Designing a minibinder against a CS domain-containing protein

The target was a CS domain-containing protein, possibly just one domain of a longer chain. Its site combined strands carrying L67, Y69, E71, E78 and E80, a loop around D112 and L113, and a helical stretch from E116 to R136. All structures and binding outcomes here were computed, not measured.

Target sequence: MAGNGGETEVYTWTQTLQQVTVVLKQAVAHKRDLKVTIRVNRLQVECGGRVLIDGELHRPIKPGDSLWYLEGSRLVIELEKANNMEWWSRVIVGDPEIDPTKCEPETSHLSDLDGETRQLVEKMMLQQRARLQAERSSSQQGGSCLKR

The 94-residue starting binder: DRFEEALRIFRQLSPDQQRRAARLFGRAVARILGIPEIEPAFAFLLESPGFAERFTEPARALISALSSRSGPYREKARRIAERLEDAVESFLDQ

Predicted complex (target, then binder):
């Protein structure tokens, strides 16, 4: 199953455990024609005043970690899942469903990189982990703040 | 340079917007290079104080290194850089 997703007449979609990617089938001439509203449980897409998507999301998302953009003339919407341990069967309640038990995690192509490029990527990943380790030690001493 | 401007805007965003942009950038790196294990590494980065100062240099270094390699990696670098550029622009529109 390509991209662990499906399609409707209006959009195609794919997913990872962390996010859902929705791509509108209709080409969009200009960003100003779009009104995209992303809520915890709702997605609405208008183009030129016409509502193309409006419905309740299959599962909650994190709107603050979600965004949309144009890639060429294609509207791309990236929804960050609130629960990153489940596969979705659909994007919008009522839309066609896929069988989520057939979803598979992405395979890694790290070993497919040439040696020089692979070493660069691995070095960056190790540097990020070292920084995280140092930050966690420092952060545990800082205490918590319950303010907004 | 559009990527350098995006890094400049990134440093001026709110902490929550910075975390969102960095997550989307790390996701783009993982997907475009086909290395999904990069995404969790960036997730831990998002919890650290001072993240914004510590994100921009590695991001610049990665894009520079990929851009200096063969043509396919140069194209991937452009696509990855564009995702950060698009992310910061999206936050300005919201």
């Amino acid at each position: 199953m390509a991209g662990n997703g499906g399609e409707t007449e209006v959009y195609t979609w794919t997913q990872t455990l962390q996010q859902v990617t929705v791509v509108l089938k209709q080409a969009v001439a200009h960003k100003r024609d779009l009104k995209v509203t992303i809520r915890v449980n709702r997605l609405q897409v208008e183009c030129g005043g016409r509502v193309l998507i409006d419905g309740e999301l299959h599962r909650p998302i994190k709107p603050g970690d979600s965004l949309w953009y144009l890639e060429g003339s294609r509207l791309v919407i990236e929804l960050e899942k609130a629960n990153n341990m489940e596969w979705w069967s659909r994007v919008i309640v009522g839309d066609p469903e896929i069988d989520p038990t057939k979803c598979e995690p992405e395979t890694s192509h790290l070993s497919d990189l040439d040696g020089e490029t692979r070493q660069l990527v691995e070095k960056m990943m190790l540097q990020q982990r070292a920084r995280l380790q140092a930050e966690r030690s420092s952060s545990q001493q800082g205490g918590s703040c319950l303010k907004r | 340079d559009r990527f350098e401007e995006a890094l400049r805007i990134f440093r001026q965003l709110s902490p929550d917007q910075q975390r969102r942009a960095a997550r989307l950038f790390g996701r783009a790196v993982a997907r475009i290079l086909g290395i999904p294990e990069i995404e969790p590494a960036f997730a831990f980065l998002l919890e650290s104080p001072g993240f914004a100062e510590r994100f921009t240099e590695p991001a610049r270094a990665l894009i520079s290194a990929l851009s200096s390699r063969s043509g396919p990696y140069r194209e991937k670098a452009r696509r990855i850089a564009e995702r950060l550029e698009d992310a910061v622009e999206s936050f300005l529109d919201q």

Each step mutated the parent sequence, meaning the best binder so far. Residues below belong to the binder unless marked as the target's.

The first step combined R20Y and S90L. R20 had hydrogen-bonded to the backbone of target G64, while S90 had no steady contact. Predicted affinity stood below the parent's. The variant could not be placed confidently on the target, so the cause stayed unclear, though the arginine's hydrogen bond may have been missed.

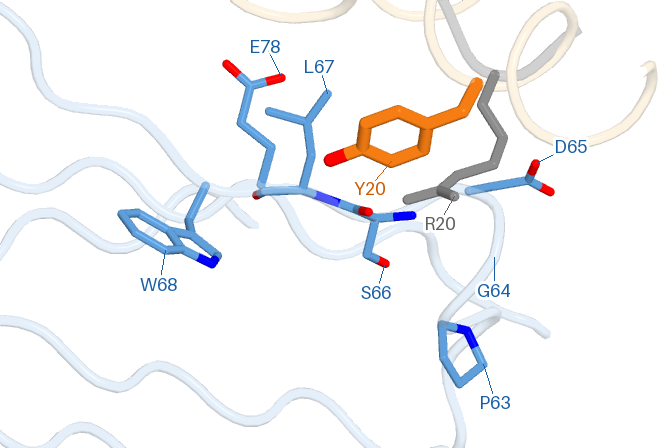
R20Y near target G64, D65 and L67, with the old side chain gray, the new one orange and the target's residues blue. Only one of the repeated predictions is pictured each time, with dashes for its possible hydrogen bonds; a bond that most other predictions lack is treated as absent in the text.

Next came R20S, R27V and I38S. Besides R20's contact with target G64, R27 had paired with target E80 and I38 had rested against target V121. The modelled hold on the target was looser, with no reliable pose. Shortening all three side chains probably sacrificed both charge pairing and greasy contact.

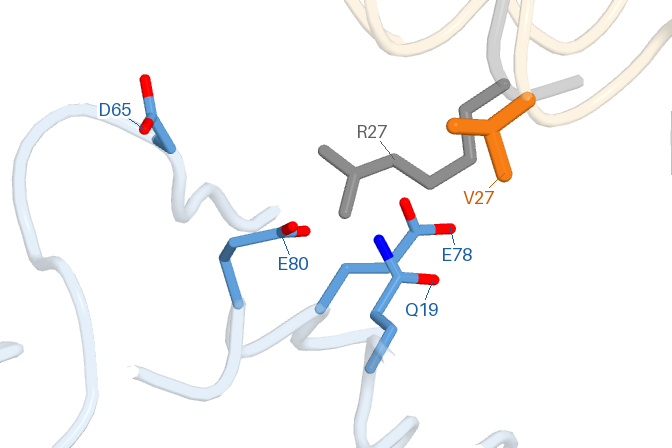
R27V beside target Q19, D65, E78 and E80.

L24F, L45I and Y73A were then examined. L24 had touched target L67, Y73 had leaned on target L113, and L45 had no regular partner. Predicted binding was greatly enhanced, and this became the parent sequence. The binder shifted: F24 covered target L67 and Y69, I45 met target Q128 and L132, and A73 only grazed target T117. L33 took over from I35 against target L113, and R31 paired with target E78. An aromatic ring plausibly suited the strands' flat surface, while removing the tyrosine may have allowed the shift, but no mutation was tested alone.

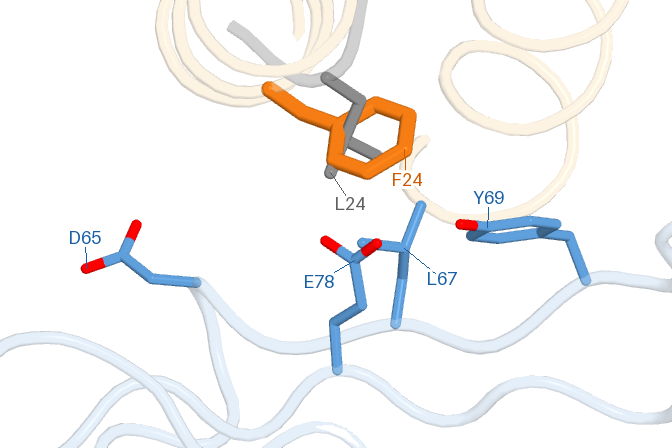
L24F with target D65, L67, Y69 and E78.

P72R and S90N followed. P72 had made no steady contact, and S90 now lay against target L67. The pair produced tighter predicted binding and was carried forward. R72 formed a salt bridge and a backbone hydrogen bond with target D112, while N90 stayed on target L67 and hydrogen-bonded to the backbone of target W68. Either new polar link could have helped.

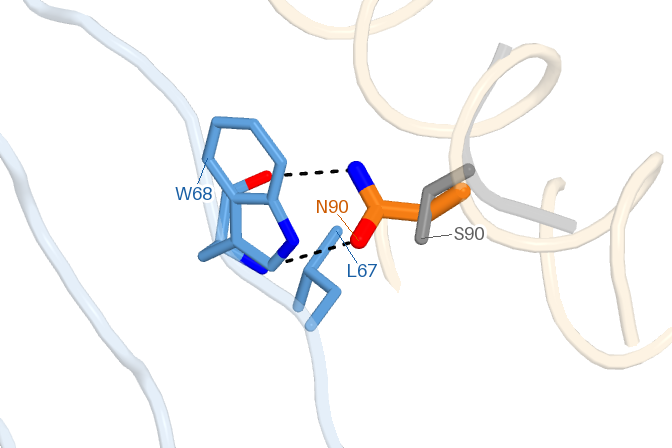
S90N next to target L67 and W68.

R27K and R72A altered the arginines paired with target E80 and D112, respectively. Computed affinity fell below the parent's. K27 kept its salt bridge, but A72 lost touch with the target, and R23 lost its own pairing with target E80. These missing charge pairs were the likely cost.

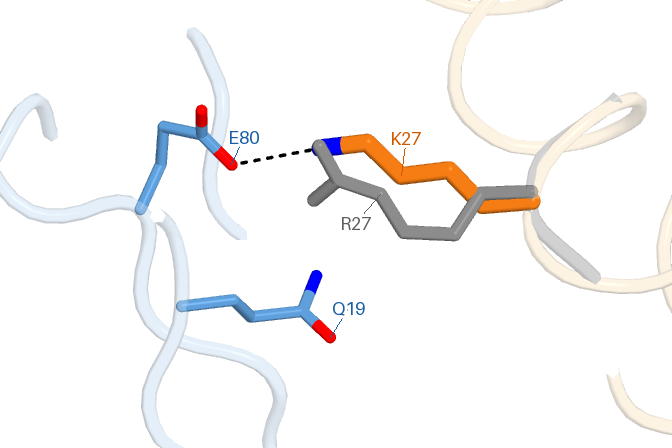
R27K with target Q19 and E80.

The next step made R23E, I35M and E89D. R23 had paired with target E80, I35 had nestled against target R118 and V121, and E89 had paired with target K31. The predicted hold was far looser, and no dependable pose emerged. Placing a glutamate beside an acidic patch was one plausible cause.

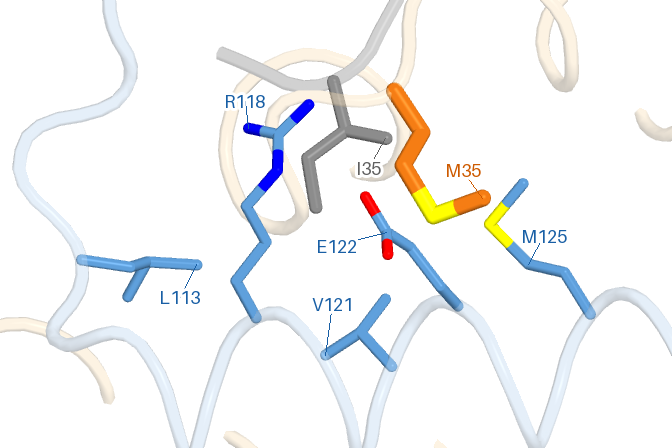
I35M among target L113, R118, V121, E122 and M125.

P49Y, R72K and F91M were examined together. P49 had brushed target R148, R72 had gripped target D112, and F91 had rested on target L67. Modelled binding was diminished. None of the new side chains made steady contact, and the binder moved, pulling L33 off target S111, L113 and V121. Lysine kept the charge but apparently could not replace arginine's broad hydrogen-bonding tip.

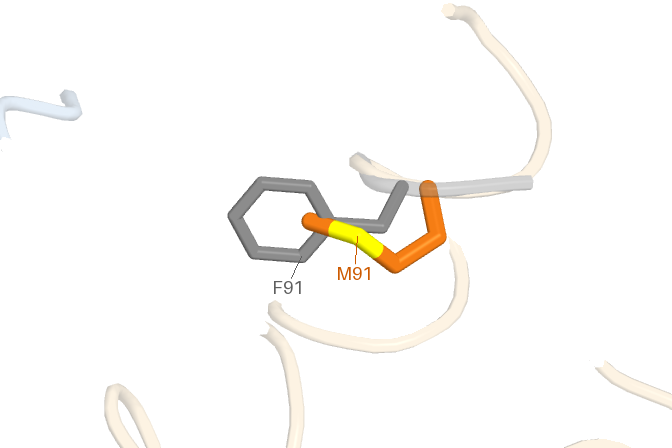
F91M, with no target residue near enough to be drawn.

A73V and E89R changed an alanine skimming target L113 and T117 and the glutamate paired with target K31. They produced much weaker predicted binding, without a trustworthy pose. Repulsion from that lysine or crowding by the valine could have been responsible.

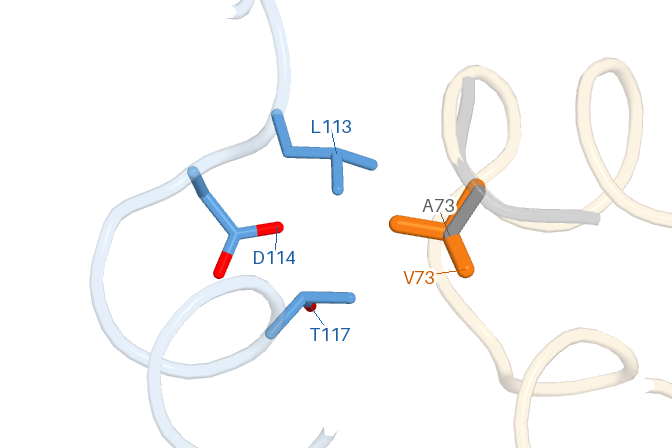
A73V near target L113, D114 and T117.

Then came G34T, P49H and R54W. The backbone of G34 had hydrogen-bonded to target R118, P49 had grazed target R148, and R54 had contacted target L132 and E135. Predicted affinity stood far below the parent's, and the pose was uncertain. Glycine permits backbone angles that threonine resists, so the loop may have been strained, though the other mutations could also have contributed.

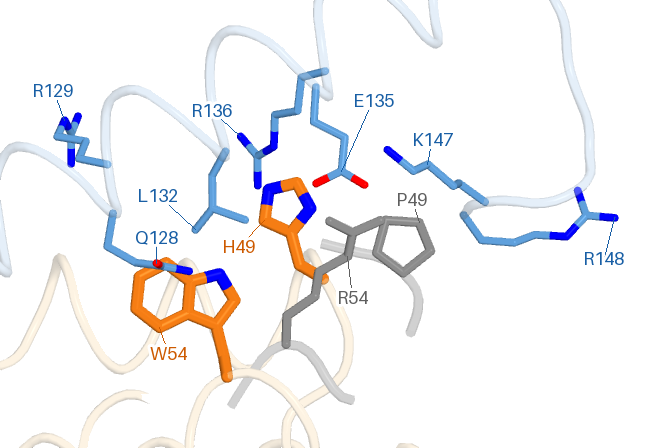
R54W and P49H near target Q128, L132, E135 and R148.

L62S, A73R and R79K came next. L62 had packed against target V121, A73 had lightly touched target L113 and T117, and R79 had paired with target E71. The computed hold was much looser. K79 kept its pairing and R73 gained one with target D114, but S62 lost contact, the binder shifted, and L33 and G34 lost their backbone hydrogen bonds. A new salt bridge apparently could not offset those losses.

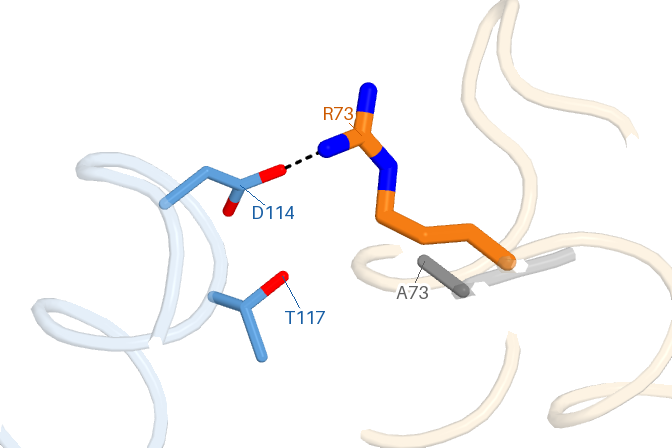
A73R beside target D114 and T117.

R54N, P58L and A65Q were examined next. R54 had met target L132 and E135, P58 had touched target Q128, and A65 had touched target M124. Predicted binding was enhanced, giving a new parent sequence. N54 hydrogen-bonded to target R131, L58 settled on target M125, and Q65 spanned target L120 and M124. I38, A41 and I45 also gained contacts along that helix. Fuller coverage of its greasy face likely helped, as might removing a proline from the binder's own helix.

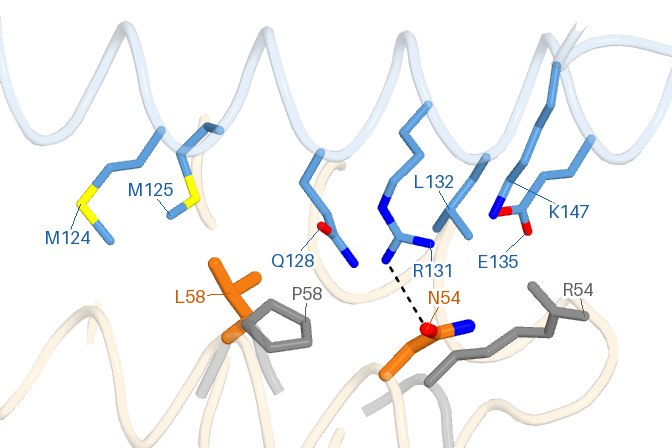
R54N and P58L with target M124, M125, Q128, R131 and L132.

I35V and A41T changed residues resting on target R118 and V121, and on target M125, respectively. They left predicted binding essentially unaltered, and the parent was kept. V35 held the same partners and T41 added target Q128, suggesting some tolerance for modest size changes here.

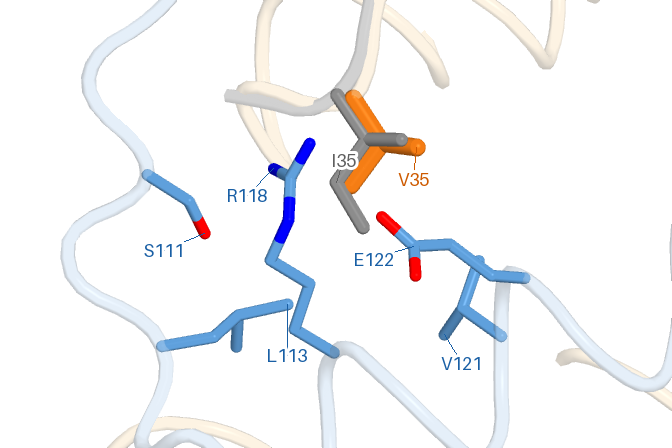
I35V near target L113, R118 and V121.

Another step combined I45S, R72K and A73F. I45 had packed against target Q128 and L132, R72 had paired with target D112, and A73 had skimmed target L113 and T117. Modelled affinity dropped far below the parent's. F73 reached target T117, but S45 and K72 had no steady partners, and L33, G34 and F44 each lost contact with part of the target helix. Lost anchors and added bulk at 73 were both plausible causes.

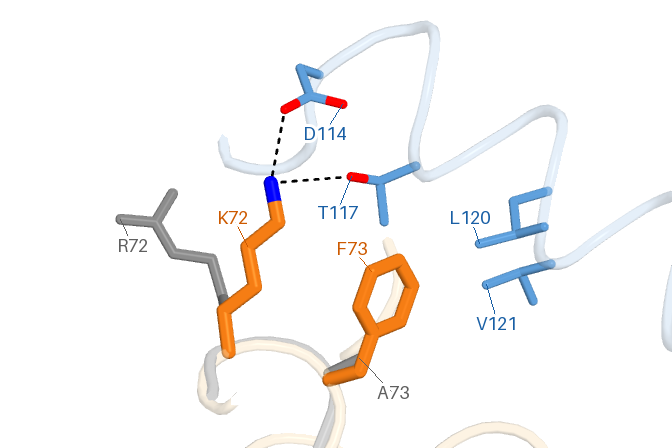
A73F and R72K with target D114, T117, L120 and V121.

R31I, N54E and L66S followed. R31 had bonded to target Q19 and E78, N54 to target R131, and L66 had only brushed target T117 and V121. The predicted hold was far looser, with no confident placement. Isoleucine could not supply R31's polar bonds, and serine may have weakened the binder's core.

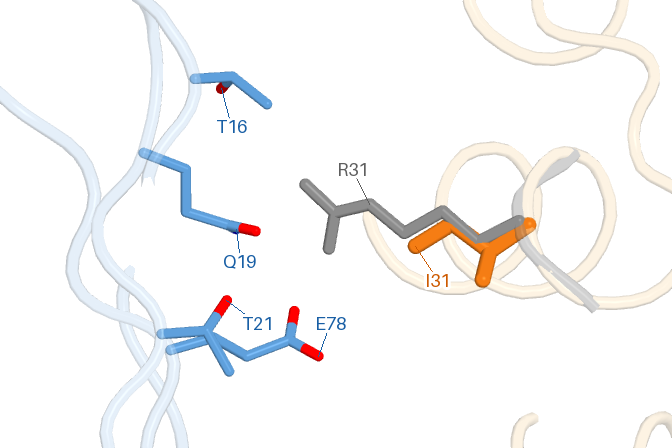
R31I near target T16, Q19, T21 and E78.

G50N and E82S were examined at positions with no steady target contact. Computed binding was about the same, so the parent stayed. Neither new residue engaged the target, which probably explained the result.

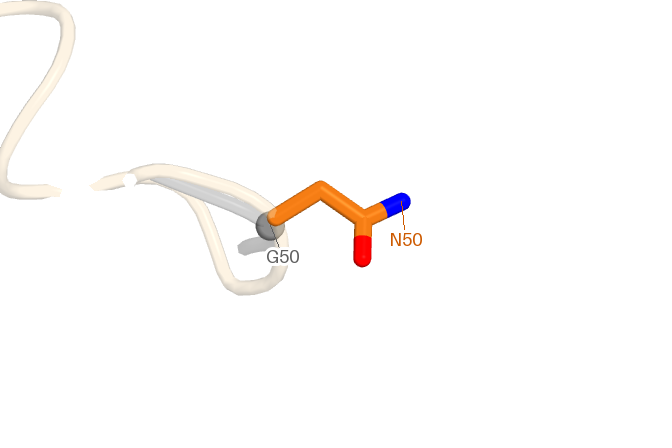
G50N, with no target residue close enough to show.

The best design overall carried L24F, L45I, R54N, P58L, A65Q, P72R, Y73A and S90N. It had a confidently modelled interface and was predicted to bind far better than the starting binder.

Its sequence: DRFEEALRIFRQLSPDQQRRAARFFGRAVARILGIPEIEPAFAFILESPGFAENFTELARALISQLSSRSGRAREKARRIAERLEDAVENFLDQ

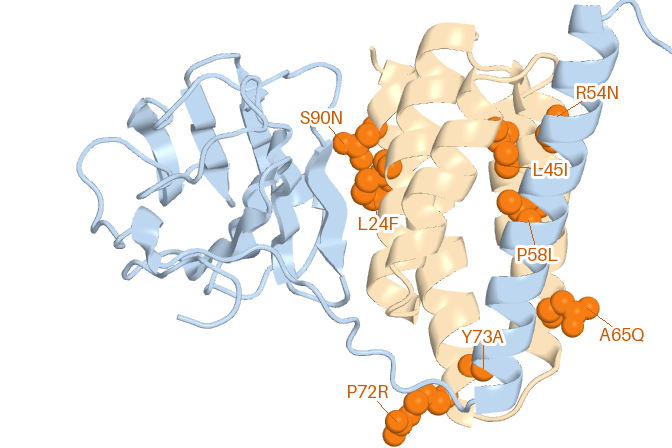
The whole final complex, with the target pale blue, the binder pale orange and side chains that differ from the start as orange spheres.

Because mutations came in groups, the lessons for single positions remained inferences. The predictions favored hydrophobic side chains at 33, 35, 38, 44, 45, 58 and 62 along the target helix from V121 to L132, helped by glutamine at 65 and asparagine at 54. On the target's strands, they favored phenylalanines at 24 and 91 over L67, with asparagine at 90 reaching the W68 backbone. Around these patches, they favored positive residues at 23, 27, 31, 79 and 83 facing the target's acidic side chains, arginine at 72 for target D112, and glutamate at 89 for target K31. Keeping glycine at 34 and alanine at 73 also looked prudent. They disfavored variants that reversed the charge at 23 or 89, put serine in place of hydrophobic contacts, swapped R72 for lysine or alanine, or added bulk at 73.